The starting design was a 66-residue helical minibinder, set against a DUF7580 domain-containing protein from Hypocreomycetidae fungi.

Target sequence: MGLEADHKPTRPDLEDRADRLNLLALAVMLLEINVGKPMESLRTQQDMGPDGNYNVGTDLSTANRSFETQVRNGKLTWAFAEAIKYCLQCYVDPTASLGNSDFARTVEEKVLQPLEQEMQILLYGS

Starting binder sequence: SKKEQIEREIDYMSRFLPEEDIKEIREYLENGEYDKLFEFIKKKPGRGSRLKYIVLVLRAIINIIN

Here is the predicted structure of the unmutated complex.
Amino acid sequence: MGLEADHKPTRPDLEDRADRLNLLALAVMLLEINVGKPMESLRTQQDMGPDGNYNVGTDLSTANRSFETQVRNGKLTWAFAEAIKYCLQCYVDPTASLGNSDFARTVEEKVLQPLEQEMQILLYGS
Amino acid sequence: SKKEQIEREIDYMSRFLPEEDIKEIREYLENGEYDKLFEFIKKKPGRGSRLKYIVLVLRAIINIIN
Repeated sequence: MGLEADHKPTRPDLEDRADRLNLLALAVMLLEINVGKPMESLRTQQDMGPDGNYNVGTDLSTANRSFETQVRNGKLTWAFAEAIKYCLQCYVDPTASLGNSDFARTVEEKVLQPLEQEMQILLYGS
Repeated sequence: SKKEQIEREIDYMSRFLPEEDIKEIREYLENGEYDKLFEFIKKKPGRGSRLKYIVLVLRAIINIIN
């Protein structure tokens, strides 16, 4: 009984989007860490749908605007900027999948390794 | 094997994270429920400490997939 059998979705066409949604969530969390505020507090009316309600595009809209603002204002380290930029690019890339070894390696190089280096001191305490 | 790799990643993370968090992380890794892992991290208190969870969990995912 493999892990793959336990995770077969009832709607297989939605499985292809899971990694992209996870990368958007990662970008959002990295932005929140840097700003010190939750994503909900960063939203504006222009991020919402035409009816004024939250929709699937709202978080991407907020994240893109926050990222651009933080970059313009020099608020991000190289590691955060590279990681967030790549995660946001992957979200709009229909071919992004962690099951692809080339893609997983690029995520490791552009997202994980820079963040690990920046976190080295905190992981070891003092 | 994938199961052996998961155990290696759990052993490493347990050096830095509380046992109650490790139990939940293990479950999600064993089931490949990465969306639940990220939601779990979002719920952790202290936005500054959240980076530690992100780095450890993302490393584990990458190592398990590769």

The binder sat mainly on its fourth helix, which laid L51, I54, V55, L58 and I62 along a hydrophobic surface that included target L26, M29, V111, L112 and L115. Binder R59 formed a salt bridge with target E116, while F38, I41 and K42 of the third helix gathered around target M29. Nothing here was measured: both the structures and the effects of substitutions in the binder came from a predictive model.

The first variant, I65K, was a better predicted binder than the start. Near the end of the fourth helix, isoleucine had rested against target L98. Lysine kept that contact and added a salt bridge to target D19, plausibly because it offers a hydrocarbon stem with a charged tip. Binder N66 also gained a hydrogen bond to the backbone of target L98. This became the best design so far.

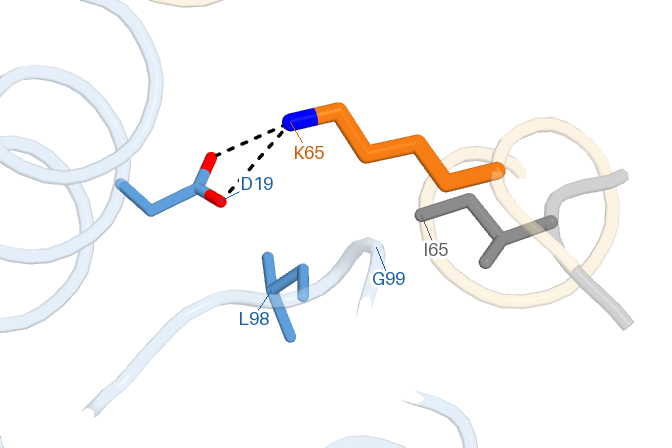
I65K beside target D19, L98 and G99, with the old side chain in gray, the new one in orange and target residues in blue. Throughout, dashed lines are the polar contacts of just the one model drawn; the text goes by what most predictions agree on, which may be fewer bonds.

K42R+K52L was predicted to be beneficial. In the third helix, arginine preserved the lysine's packing on target M29 and added salt bridges to target E32 and E40, an acidic patch suited to its broad, charged head. In the fourth helix, L52 still met target M119 but no longer reached L123. The salt bridges were an attractive explanation, although neither substitution was tested alone. Both were carried forward with K65.

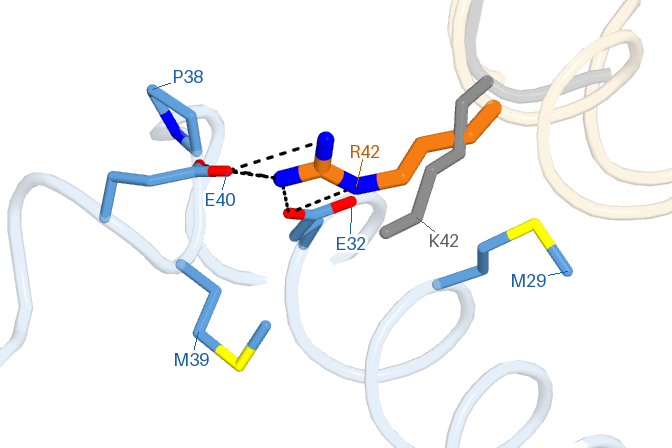
K42R with target M29, E32, P38, M39 and E40.

D35T was predicted to be neutral. The aspartate, in the third helix, had only grazed target N22, whereas threonine formed a hydrogen bond with it. Elsewhere, binder R59 paired with target E108 and E116, but L58 and I62 each lost some packing. The gains and losses may have cancelled, and the best design so far stayed unchanged.

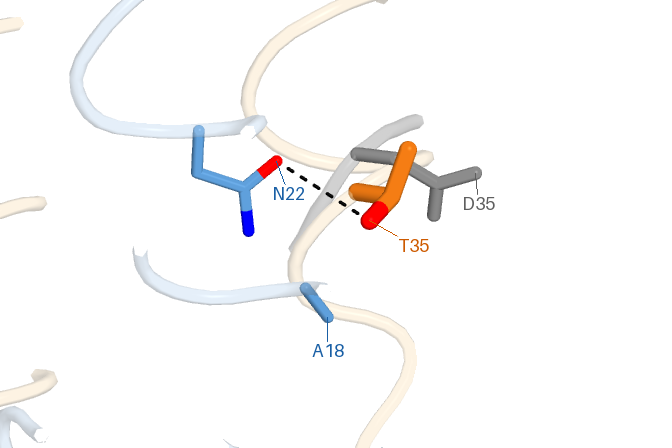
D35T near target A18 and N22.

D35I+N66I was less likely to bind, by the model. Position 35 remained at the fringe of target N22. At the binder's C-terminus, isoleucine packed against target A104 but gave up the asparagine's hydrogen bond to the backbone of target L98. A hydrocarbon side chain cannot replace an amide in that role, which may account for the decline, though the pair left the cause open. It was discarded.

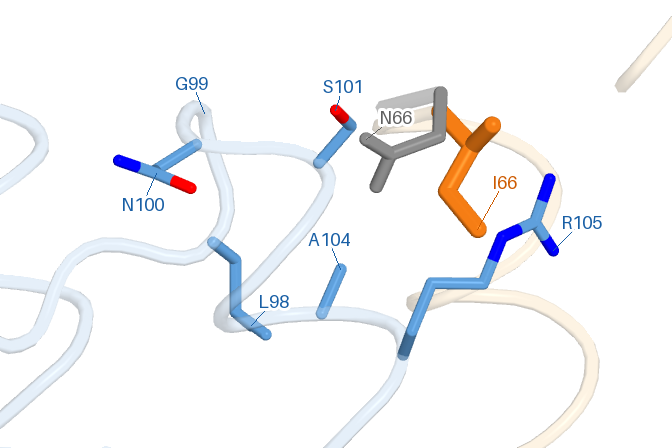
N66I beside target L98, G99, N100, S101, A104 and R105.

I62V gave a poorer predicted binder and was also set aside. From the fourth helix, isoleucine had reached target V107 and E108, while valine reached only E108. The neighbouring binder L58 lost its contact with target V111 as well. Removing a single carbon had apparently left this part of the interface underfilled.

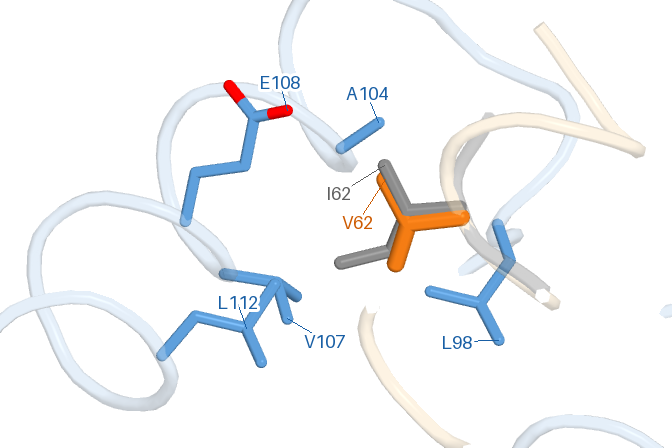
I62V among target L98, A104, V107, E108 and L112.

F38T+K65V was predicted to be strongly deleterious. In the third helix, the small threonine still touched target M29 but fell short of N22, which phenylalanine had covered. Valine at 65 retained target L98 and lost the salt bridge to D19. Binder I54 and L58 also shed contacts, with target L26 and V111 respectively. Lost bulk and lost charge could both have contributed, and neither substitution was kept.

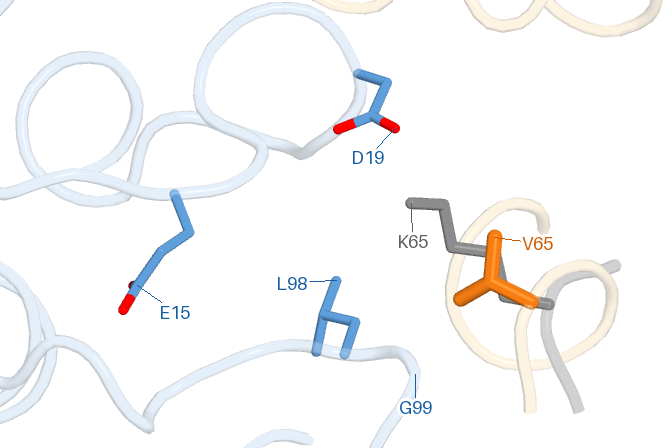
K65V with target E15, D19, L98 and G99.

R42N+L58V was far less likely to bind, by the model. Arginine had linked target M29, E32 and E40, and L58, in the middle of the fourth helix, had nestled among target L26, V107, V111 and L112. The variant could not be placed reliably, so there were no new contacts to read. Shortening both side chains, and removing the charge from one, presumably left too little to anchor the binder.

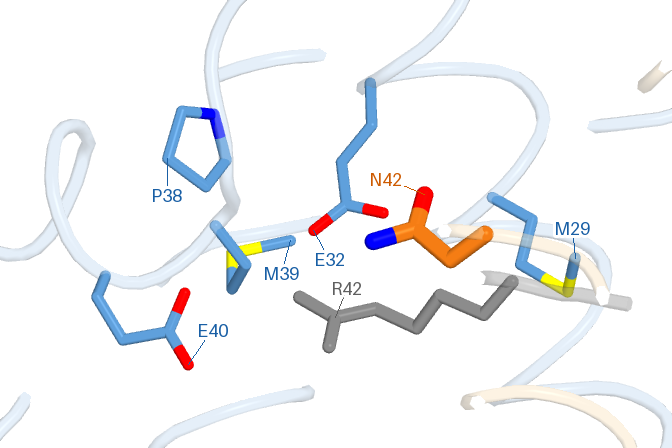
R42N near target M29, E32, P38, M39 and E40.

F38H+I62R produced a much poorer predicted binder. Here too the model found no convincing arrangement of the complex. Histidine put a more polar ring where phenylalanine had lain against target N22 and M29, and arginine put a long, charged chain where isoleucine had fitted against target V107 and E108. The nearby glutamate might have seemed a natural partner, but burying a charge in this largely hydrophobic site may have cost more than it offered.

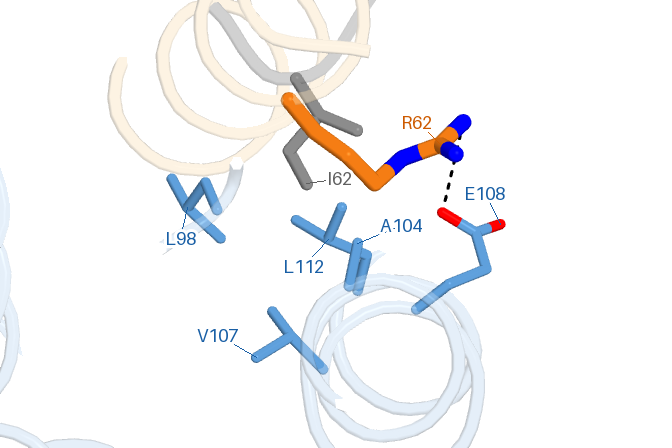
I62R among target L98, A104, V107, E108 and L112.

For R42Q+L58R, the predicted effect was severely deleterious. Glutamine lacked the charge with which R42 had engaged target E32 and E40, and arginine at 58 replaced a leucine surrounded by target leucines and valines. Either change could have disrupted the interface, but with the binder's position unresolved, the contacts could not distinguish between them.

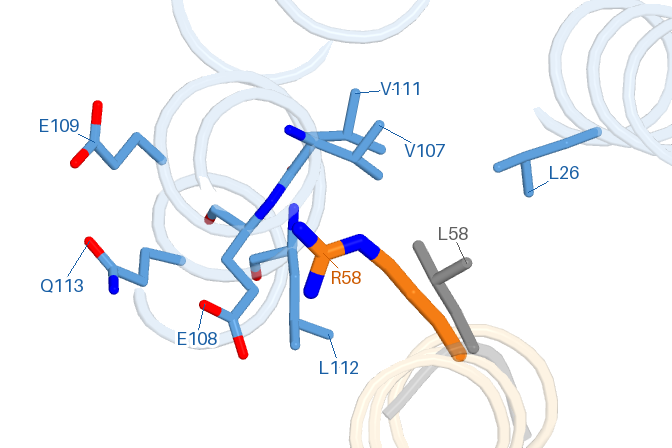
L58R, with the variant laid onto the earlier design's pose, beside target L26, V107, E108, E109, V111, L112 and Q113.

With V55A+I62T, binding became much less likely, by the model. Both positions lay on the contact face of the fourth helix, V55 against target L115, E116 and M119, and I62 against target V107 and E108. Alanine removed bulk, and threonine was both smaller and more polar than isoleucine. No dependable pose emerged, consistent with a need for well-filled hydrophobic packing along this helix.

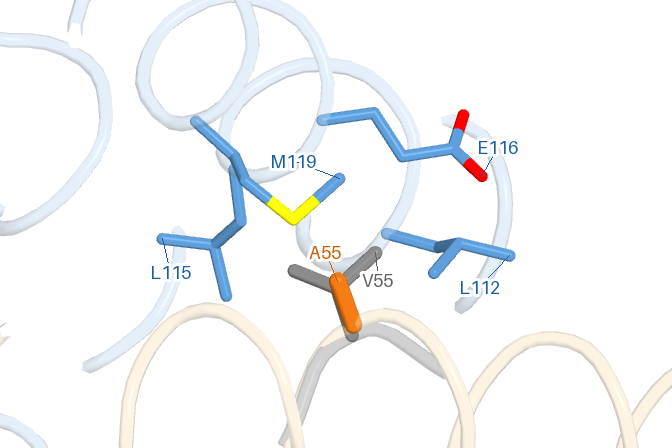
V55A, with the variant superimposed on the earlier design's pose, near target L112, L115, E116 and M119.

R42K+I61M was a poorer predicted binder than the best design so far. The restored lysine packed on target M29 without the salt bridges to E32 and E40. In the fourth helix, I61 had hardly met target L98, whereas methionine spread across target N22, L26 and L98. Binder E9 also came close to target E116, an unfavourable pairing of like charges. The methionine's extra packing seemingly did not offset the losses, and the pair was dropped.

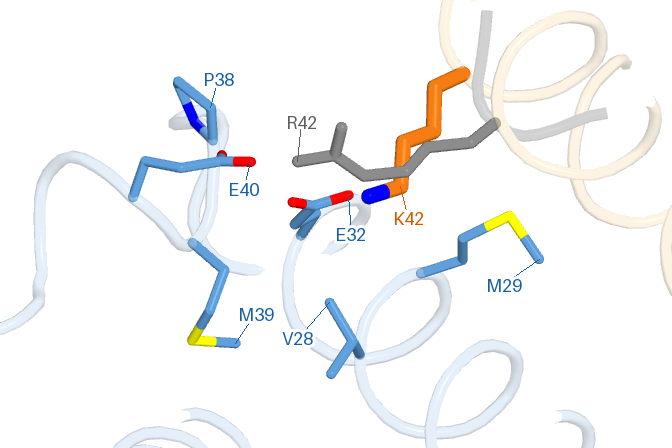
R42K with target V28, M29, E32, P38, M39 and E40.

F38V+R42E was predicted to be highly deleterious. Both original residues had packed on target M29, but neither replacement kept a stable contact, and the binder shifted. Its Y12 and F16 now met target E116 and M119, while I41, V55 and R59 lost packing. Glutamate at 42 would be expected to repel target E32 and E40, and the smaller valine may have further loosened the third helix's hold.

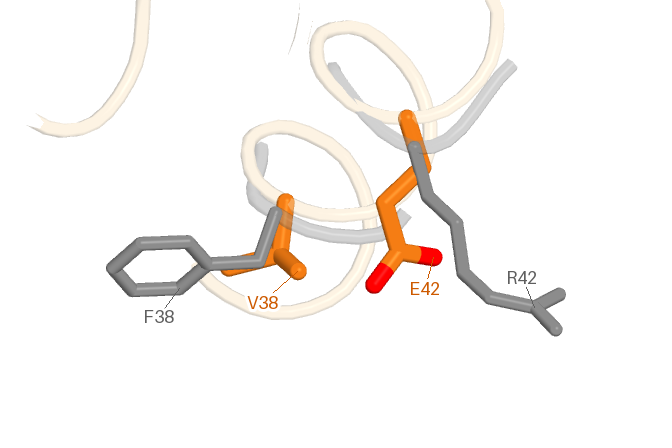
F38V+R42E, with the old binder laid onto the new pose and no target residue close enough to be drawn.

Y34H+G48S left predicted binding essentially unchanged. Position 34, in the third helix, only skimmed target N22 before and after, and position 48, in the fourth, did the same with target L122. These peripheral sites apparently tolerated the changes without gaining anything useful, and the best design so far was retained.

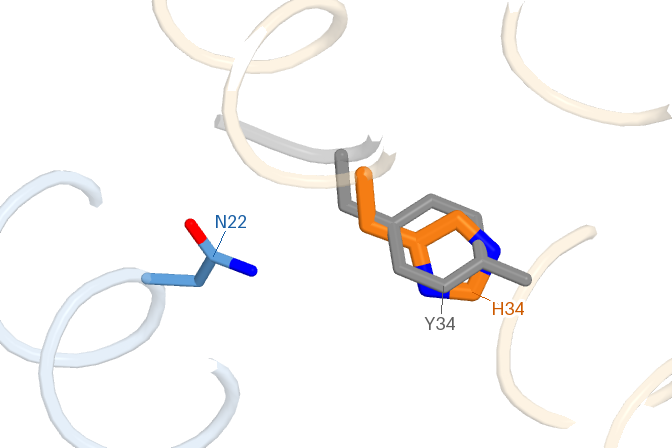
Y34H next to target N22.

F38L+I41V was more likely to bind, by the model. Leucine kept the phenylalanine's contacts with target N22 and M29, while valine at 41 largely withdrew from M29. Binder I54 exchanged its contact with target M29 for one with L30. Slightly smaller side chains on the third helix may have let the fourth settle more comfortably, though the contacts did not clearly explain the gain or assign it to either substitution. Both joined the best design so far.

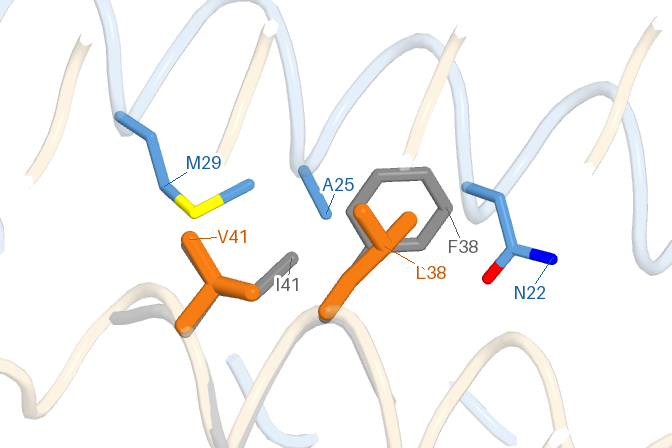
F38L+I41V beside target N22, A25 and M29.

D35T+L58W was predicted to be deleterious. Threonine again made its hydrogen bond to target N22. Leucine at 58 had bridged target L26, V111 and L112, but tryptophan lay toward N22, L23 and L26, abandoning V111 and L112. Binder I54 lost target L30, and R59 lost target L112. Since D35T alone had been neutral in an earlier design, the oversized ring was the likelier cause. The pair was not kept.

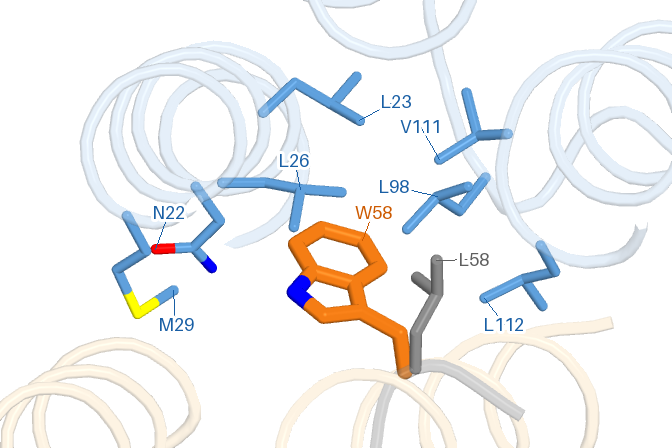
L58W among target N22, L23, L26, M29, L98, V111 and L112.

N66D made a far poorer predicted binder. Asparagine had hydrogen-bonded to the backbone of target L98 and packed against S101 and A104. Aspartate scarcely touched any of them, and the binder moved. The two side chains are nearly the same shape, but aspartate is negatively charged and cannot donate a hydrogen bond, which suggested that the amide itself mattered.

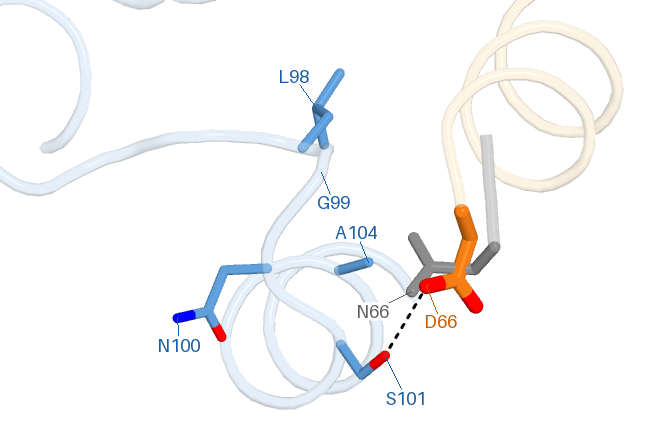
N66D beside target L98, G99, N100, S101 and A104.

E39Q+N66P was much less likely to bind, by the model. Position 39, in the third helix, had no lasting target contact in either form. Proline at 66 lost the hydrogen bond to target L98 and the packing on S101 and A104, and binder L38 came away from target M29. Proline, which has no hydrogen bond donor, was the more plausible cause, in keeping with the other replacements of N66.

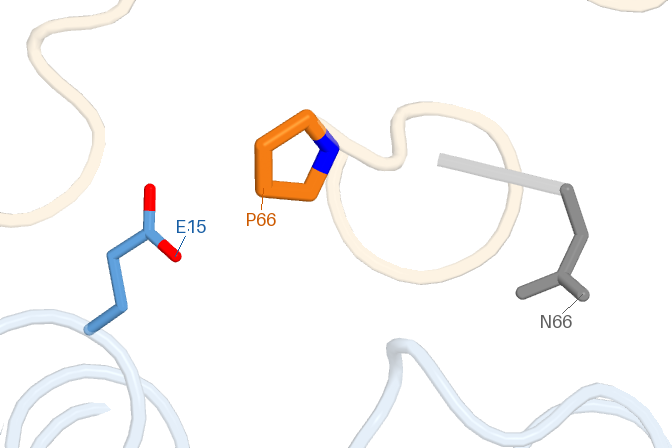
N66P, with the old binder laid onto the new pose, near target E15.

The best design overall therefore carried F38L+I41V+K42R+K52L+I65K. It was a far better predicted binder than the start, and its interface was modelled with confidence.

Final binder sequence: SKKEQIEREIDYMSRFLPEEDIKEIREYLENGEYDKLLEFVRKKPGRGSRLLYIVLVLRAIINIKN

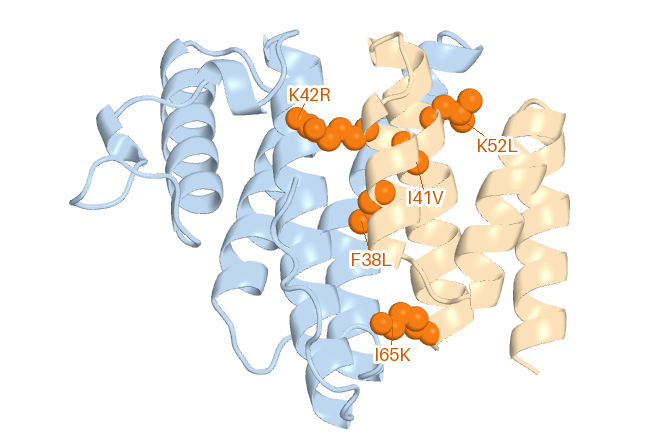
The final complex, with the target in pale blue, the binder in pale orange and the side chains that differ from the start as orange spheres.

Taken together, the predictions favoured a continuous stripe of aliphatic side chains on the binder's fourth helix. L51, L52 and V55 covered the target surface around L115 and M119, I54 met target L30, and L58 and I62 filled the stretch formed by target L26, V107, V111 and L112. The preferred residues were leucine at 58 and isoleucine at 62, with a medium-sized hydrophobic residue such as leucine at 38 against target N22 and M29.

Around that core, the model favoured well-placed polar groups: arginine at 42 for target E32 and E40, lysine at 65 for target D19, and asparagine at 66 for the backbone of target L98. Binder R47 also hydrogen-bonded to the backbone of target I33 and N34, though it was never varied. With the caution that many substitutions came in pairs, the predictions argued against shrinking the residues at 55, 58 or 62, putting charge at 58 or 62, crowding 58 with a large ring, using small or polar residues at 38, or giving up R42, K65 or N66.